The target was a DUF2147 domain-containing protein from Pseudomonadota.

Target sequence: MNAILMRVCSAALTSSLLMGASQDALAQDIHGIWRTEMTEEGYLEVNIEACDANLLCGTILRARDPQGNEQPYEHTGKRMIWDMVASGPTTWEDGEIWDPRRDRNFNSRMELSGDTLLVSGCVFRICQTQTWQRQL

Starting binder sequence: QNILKPEALEKVQELKDEPFPILAFAYDNRDKFTKAELKEIKEFMKGNETEAMLEFINELIEEAKQ

Folding the sequences together gives this model.
């Protein structure tokens, strides 16, 4: 008799807490560690974070070979991306990106799509885009 | 038969037929190259070049002093 009513009340409270956690897990943002596009030499891990009010920057954390093993790298700790300005919910523009291999800066923009980040470098009106992957 | 001076030729060969970096090099130094030199640089862009890249290098060639 009364035991049936107590079982129903207990089950309802636990479900609400899980829904809140699921919502936070679906909201991906641009901050964090990204892997640059793979080459025959490997890739860089770049940390993207706020570096001023409404600006994003990216810092080289480490270099890895194609098997994921850390390699010595002379540019570890250097800023690779700077002055990125949000232009929409998933877009940033008017920044700069440094190509370590060629020691050249490019005007840059970025677009976030889940666990991929489109990173573009431009010379005047001509752009090249790379796809970076979120480091989980 | 290369028209490019040794320093410029070494640079474009280092870029290994990568159209975008080669185009960036041509643009950065556009005032230093003749039409003939820019045409040679354009030949090193063969590969994954886009129509927009070809249009841009052709503009650099057209605008060159000599």
């Amino acid at each position: 008799m009364n035991a049936i009513l107590m079982r129903v009340c207990s089950a309802a409270l636990t479900s609400s807490l899980l829904m809140g956690a699921s919502q936070d897990a679906l909201a991906q943002d641009i901050h964090g560690i990204w892997r640059t596009e793979m080459t025959e030499e490997g890739y860089l891990e770049v940390n993207i974070e706020a570096c001023d009010a409404n600006l994003l920057c990216g810092t080289i954390l480490r270099a890895r070979d194609p098997q994921g093993n850390e390699q010595p790298y002379e540019h570890t700790g250097k800023r690779m991306i700077w002055d990125m300005v949000a232009s929409g919910p998933t877009t940033w523009e008017d920044g700069e990106i440094w190509d370590p291999r060629r020691d050249r800066n490019f005007n840059s923009r970025m677009e976030l799509s889940g666990d991929t980040l489109l990173v573009s470098g431009c010379v005047f009106r001509i752009c090249q885009t790379q796809t970076w992957q979120r480091q989980l | 038969q290369n028209i490019l001076k040794p320093e410029a030729l070494e640079k474009v060969q280092e870029l290994k037929d990568e159209p975008f970096p080669i185009l960036a090099f041509a643009y950065d130094n556009r005032d230093k190259f003749t039409k003939a030199e820019l045409k040679e640089i354009k030949e090193f862009m063969k590969g994954n070049e886009t129509e927009a890249m070809l249009e841009f290098i052709n503009e650099l060639i057209e605008e060159a002093k000599q």

All structures and effects described here were computed, and none came from a binding measurement.

With F20R and L23K installed, the binder was predicted to be far inferior to its parent, the starting design. In the parent's helix 2, Phe20 lay against target Phe106, Cys122, Val123, Ile126, Cys127 and Gln128, while Leu23 leaned on target Ile126. The mutant could not be placed reliably on the target. Two positive charges probably suited this largely nonpolar patch poorly, although their effects could not be separated. The parent was kept.

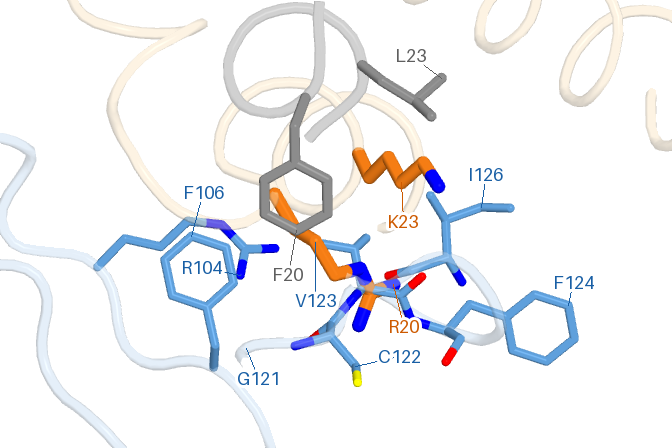
F20R and L23K, overlaid on the parent's pose near target Phe106, Val123 and Ile126, with old side chains in gray, new ones in orange and target residues in blue. These views use one predicted model apiece and draw its polar contacts as dashes; a bond that most other predictions lack is treated as absent in the text.

When K16F and A24V were modeled, the complex was destabilized. Binder position 16, in a loop, made no lasting contact as either Lys or Phe. In helix 2, Ala24 had only grazed target Arg104, Phe106 and Val123, whereas Val24 pressed against them, and binder Phe20 lost its contacts with target Cys122 and Val123. The branched side chain may have gained its packing at the expense of Phe20. Neither substitution was kept.

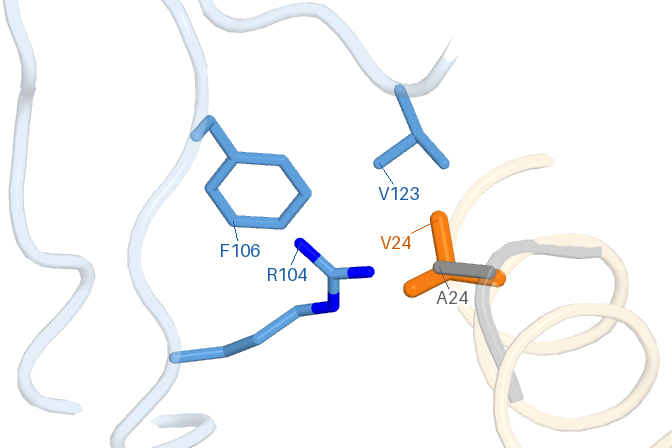
A24V beside target Arg104, Phe106 and Val123.

For F20I, predicted affinity fell far below the parent's, and no dependable binding mode emerged. Isoleucine kept binder position 20 hydrophobic, so hydrophobicity alone appeared insufficient. The flat ring of Phe20 had reached from target Phe106 across to Ile126 and Gln128, a span that a shorter, β-branched side chain probably could not cover. Phe20 stayed.

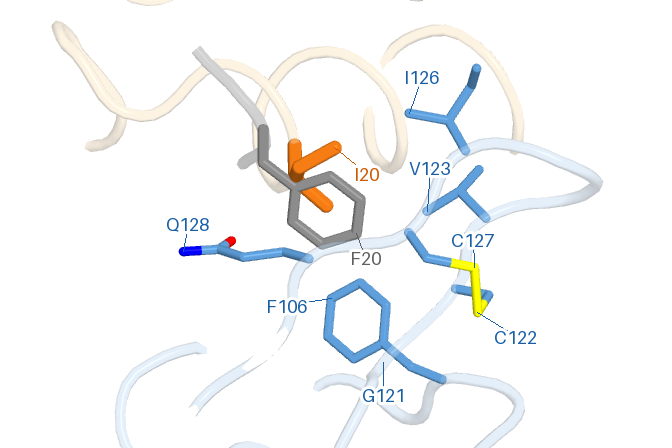
F20I among target Phe106, Cys122, Val123, Ile126, Cys127 and Gln128.

With E18M and A24L in place, the binder was predicted to be inferior, and the pair was dropped. Methionine could not supply the salt bridge that Glu18, in the binder loop before helix 2, had made with target Arg102. Leucine added bulk where Ala24 had just brushed target Arg104, Phe106 and Val123. The mutant's position on the target was uncertain, and either the missing charge or crowding could have been responsible.

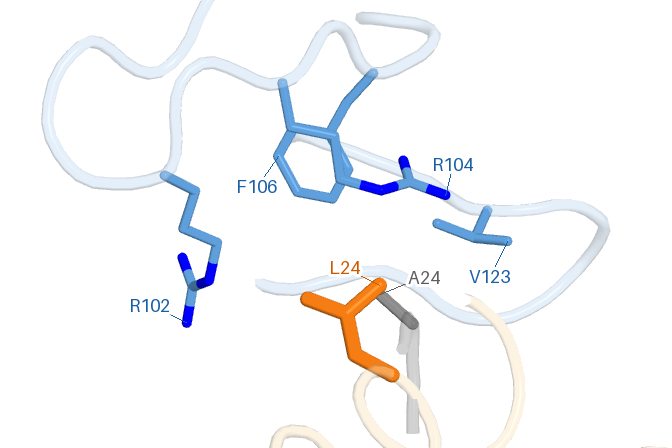
A24L with target Arg102, Arg104, Phe106 and Val123.

When Y27M was modeled, the complex was greatly destabilized. Tyr27, on binder helix 2, had rested against target Val123, but with Met27 the binder found no convincing placement. A rigid aromatic ring probably covered that valine in a way a flexible chain could not, although the lost hydroxyl might also have mattered. Tyr27 was retained.

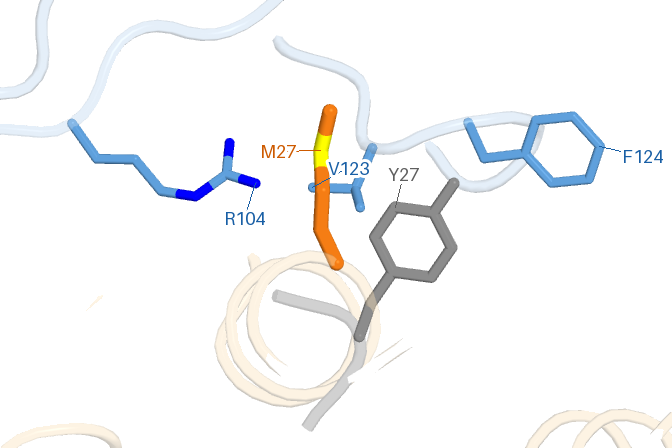
Y27M, overlaid on the parent's pose, near target Arg104, Val123 and Phe124.

P21Q improved predicted affinity over the parent. Pro21, early in binder helix 2, had lain against target Arg102, and Gln21 did the same, so the contacts did not explain the gain. A flexible side chain able to donate and accept hydrogen bonds may have been more at home near target Asp99, Arg102 and Arg104. This mutant became the parent.

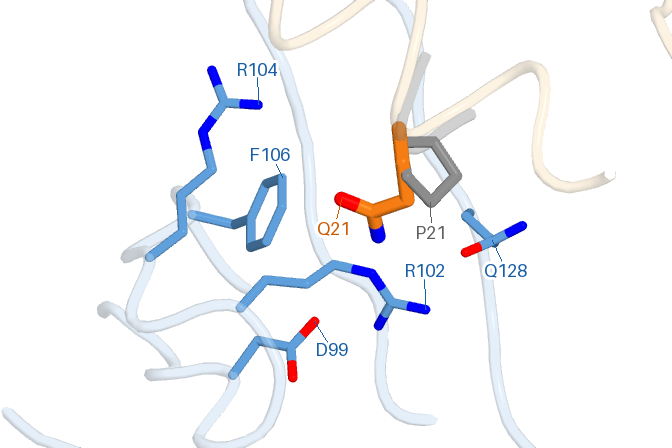
P21Q with target Asp99, Arg102, Arg104, Phe106 and Gln128.

With A24S installed, the binder was expected to be inferior to the new parent. Binder Ala24 now sat against target Arg104, and Ser24 kept that contact without adding a hydrogen bond. An unpaired hydroxyl near target Phe106 and Val123 could have been costly, and serine also favors helices less than alanine does. The substitution was discarded.

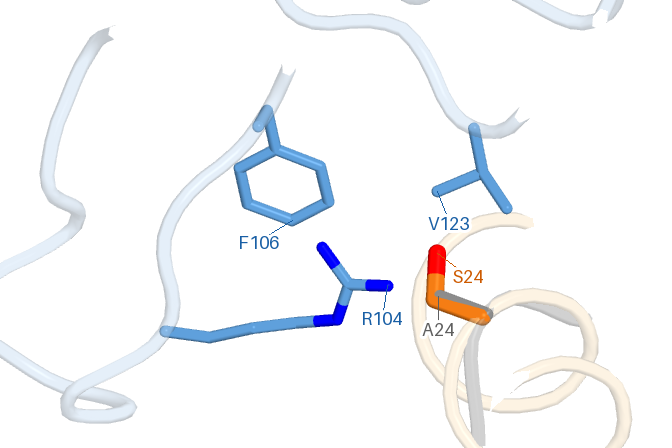
A24S beside target Arg104, Phe106 and Val123.

Modeling A24G together with E59T gave a less stable complex. Gly24 traded the methyl contact with target Arg104 for a backbone hydrogen bond to it, and binder Gln21 gained a hydrogen bond to target Asp99. On binder helix 4, however, Thr59 lost the salt bridge that Glu59 had made with target Arg125, and Phe56 lost touch with the same arginine. The new bonds apparently did not make up for a weaker hold on Arg125, a more flexible helix 2, or both. The parent stood.

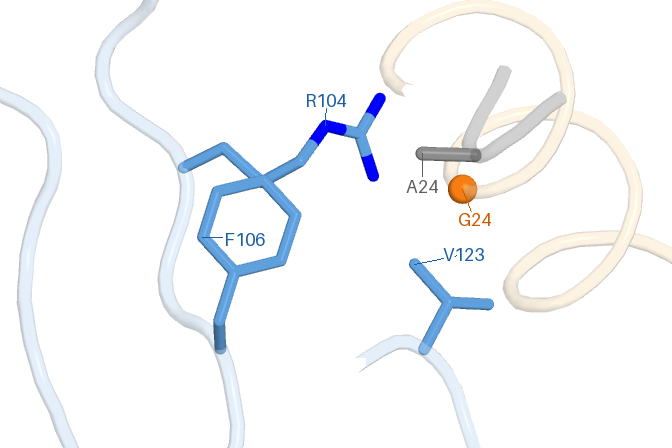
A24G beside target Arg104, Phe106 and Val123.

Q13L left predicted affinity about where it was. Position 13, in binder helix 1, had no persistent contact with the target as either Gln or Leu, so the added hydrophobic surface presumably had nothing there to pair with. The substitution was not carried forward.

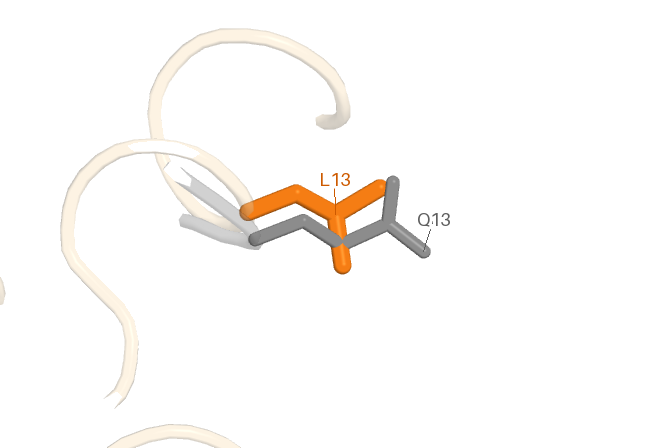
Q13L, with no target residue close enough to be drawn.

With F20Y installed, the binder was predicted to be far inferior, and its placement became unreliable. In the parent, Phe20 nestled against target Phe106, Val123, Ile126, Cys127 and Gln128. Tyrosine added only a hydroxyl, which probably found neither room nor a partner there. Together with the isoleucine mutant, this suggested a site selective for both shape and nonpolar character. Phe20 was kept.

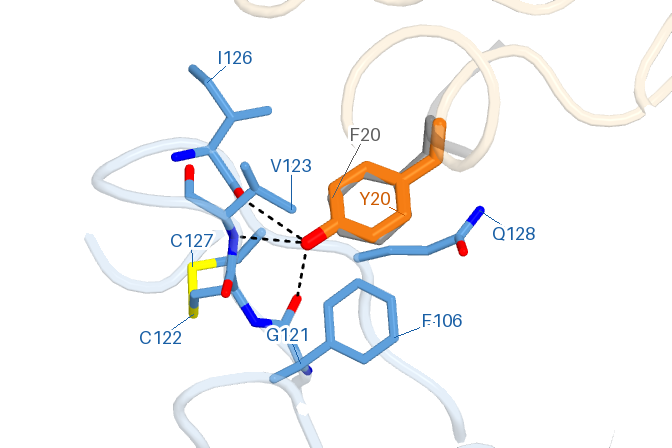
F20Y among target Phe106, Cys122, Val123, Ile126, Cys127 and Gln128.

When E18Y and E55L were modeled, the complex was destabilized. Binder Tyr18 only skimmed target Arg102, where Glu18 had formed a salt bridge. On binder helix 4, Glu55 had been in marginal contact with target Arg125, and Leu55 made no consistent contact. Both substitutions removed a negative charge near an arginine. The lost salt bridge was the likelier cost, though it was not tested alone, and both glutamates stayed.

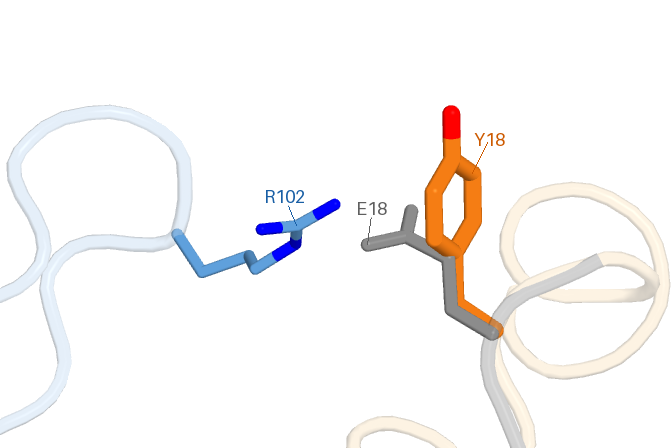
E18Y next to target Arg102.

For A24M, predicted affinity dropped sharply. Binder Met24 contacted target Phe106 and Val123 instead of Arg104, and binder Gln21 gained hydrogen bonds to target Arg102 and Gln128. Meanwhile binder Phe20 lost target Val123, and binder Phe56 lost target Arg125. As with valine, a larger side chain at position 24 seemed to disturb Phe20, outweighing the new contacts. Ala24 was retained.

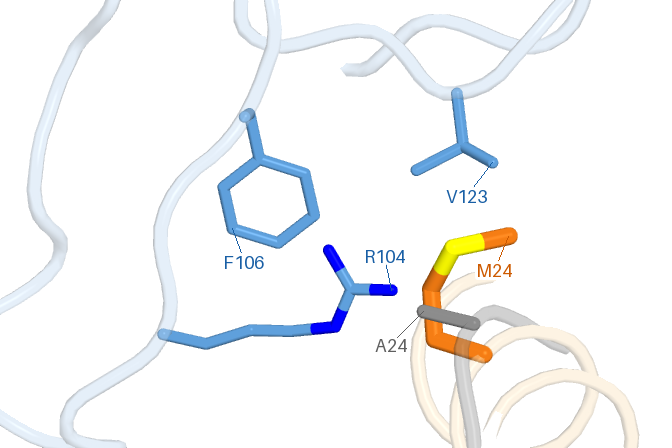
A24M beside target Arg104, Phe106 and Val123.

With F56M and E59K in helix 4, the binder was predicted to be inferior. Phe56 had covered target Phe124, Arg125 and Ile126, while Met56 reached only Phe124. Lys59 put a positive charge close to target Arg125, in place of the Glu59 salt bridge. Repulsion and reduced packing were both plausible causes, and neither substitution was kept.

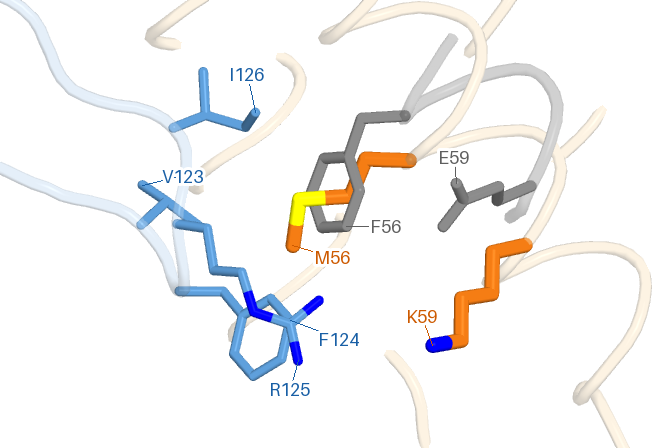
F56M and E59K with target Val123, Phe124, Arg125 and Ile126.

When Q21D and F56D were modeled, the complex was strongly destabilized. Binder Asp21 kept the contact Gln21 had with target Arg102 and added a salt bridge. Binder Asp56 still touched target Phe124, Arg125 and Ile126, and gained both a salt bridge to Arg125 and a hydrogen bond to its backbone. Yet the binder shifted on the target, and its Glu18 lost the salt bridge to Arg102. Asp21 may simply have competed with Glu18, while Asp56 may have paid heavily for shedding water beside nonpolar residues. The parent was unchanged.

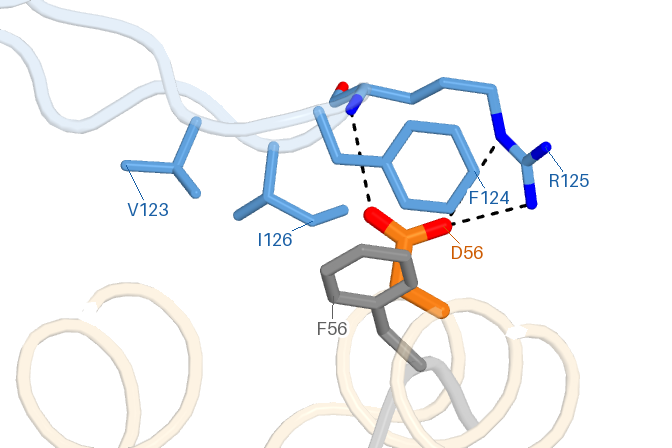
F56D with target Val123, Phe124, Arg125 and Ile126.

K11E with F56V raised predicted affinity above the parent's. Binder Val56 preserved the contacts of Phe56 with target Phe124, Arg125 and Ile126, so a ring was apparently not required there. Position 11, in binder helix 1, had no stable contact as Lys or Glu. Elsewhere, binder Leu15, Ala24 and Met53 gained contacts with target Arg102, Val123 and Ile126 respectively, while binder Gln21 lost target Arg102. The compact valine may have let the binder settle closer, and the charge reversal may have suited the arginine-rich surface, but neither was isolated. Both were carried into the new parent.

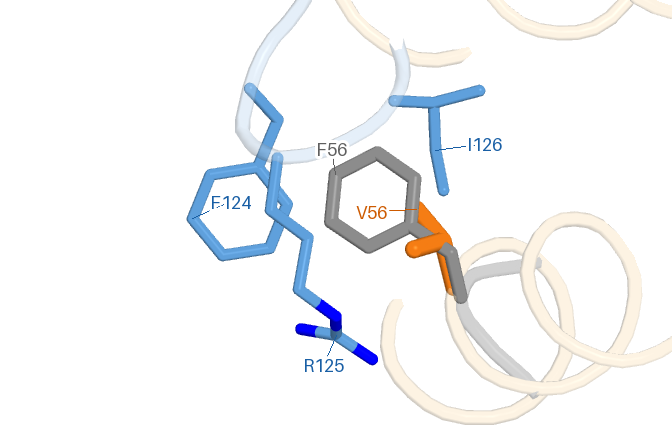
F56V near target Phe124, Arg125 and Ile126, with the Phe56 binder overlaid on the mutant's pose.

With E55D installed, the binder was predicted to be roughly equivalent. Binder Glu55 formed a salt bridge with target Arg125 in this parent, and the shorter Asp55 hardly reached it. That bridge therefore seemed to matter little, perhaps because the negative charge remained and binder Glu59 could also serve the arginine. Glu55 was left in place.

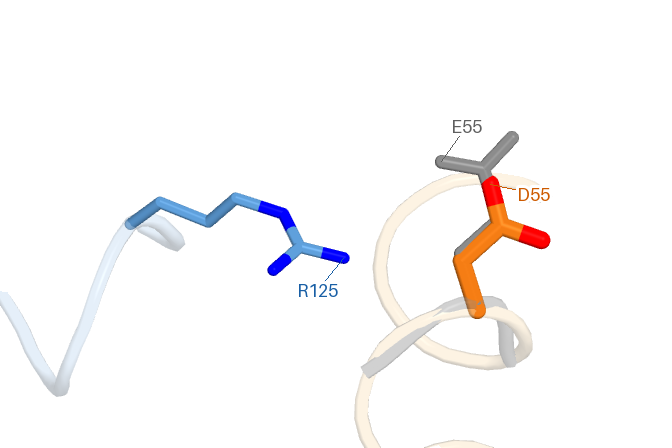
E55D next to target Arg125.

When K39L and E49A were modeled, the complex was stabilized. Neither binder position, 39 in helix 3 or 49 in a loop, engaged the target regularly before or after. Elsewhere, binder Glu11 gained a salt bridge to target Arg104, and binder Gln21 hydrogen-bonded to Arg104 and regained contact with target Arg102. The benefit was presumably indirect, perhaps through the binder's own fold, and could not be assigned to either substitution. Both were kept.

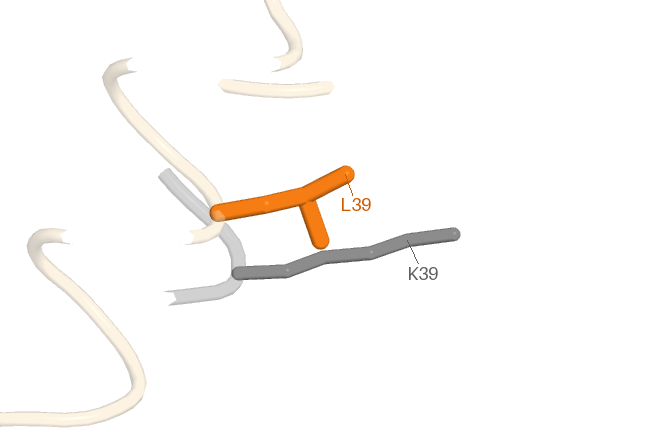
K39L, with no target residue close enough to be drawn.

This mutant was the best design overall. It carried K11E, P21Q, K39L, E49A and F56V, and was predicted to bind far better than the starting design, with a confidently modeled interface.

Final binder sequence: QNILKPEALEEVQELKDEPFQILAFAYDNRDKFTKAELLEIKEFMKGNATEAMLEVINELIEEAKQ

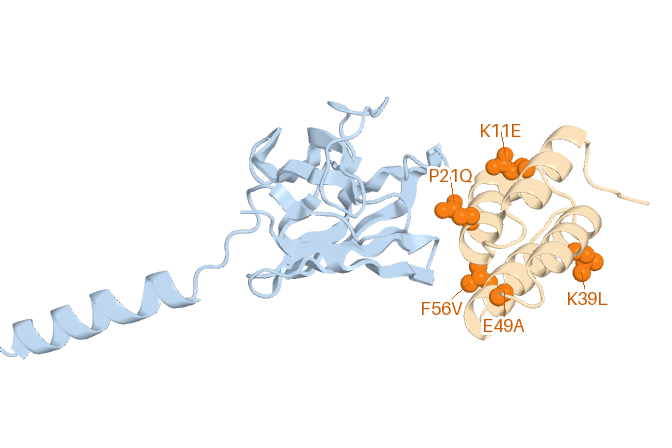
The whole final complex, with the target in pale blue, the binder in pale orange and the side chains that differ from the start as orange spheres.

The predictions favored a binder that fitted nonpolar side chains closely to the target's Phe106 and Cys122 to Gln128 stretch. Helix 2 carried most of this, with phenylalanine specifically at position 20, tyrosine at 27 over target Val123 and Phe124, and alanine at 24, where every larger, smaller or polar replacement belonged to a poorer mutant. Binder Leu23 and Met53 covered target Ile126, and compact, nonpolar Val56 met target Phe124, Arg125 and Ile126.

Around that core, the predictions favored acidic or polar partners for the target's arginines. Binder Glu18 paired with target Arg101 and Arg102, Glu11 with target Arg104, and Glu59 and the more tolerant Glu55 with target Arg125. Binder Gln21 hydrogen-bonded to target Asp99 and Arg104, and joined Leu15 against target Arg102. The changes to avoid, judged partly from paired substitutions, were charge at binder positions 20, 23 or 56, replacement of Phe20 or Tyr27, extra bulk at 24, and loss of the acids at 18 or 59, since added contacts or salt bridges did not make up for a disturbed core in the models.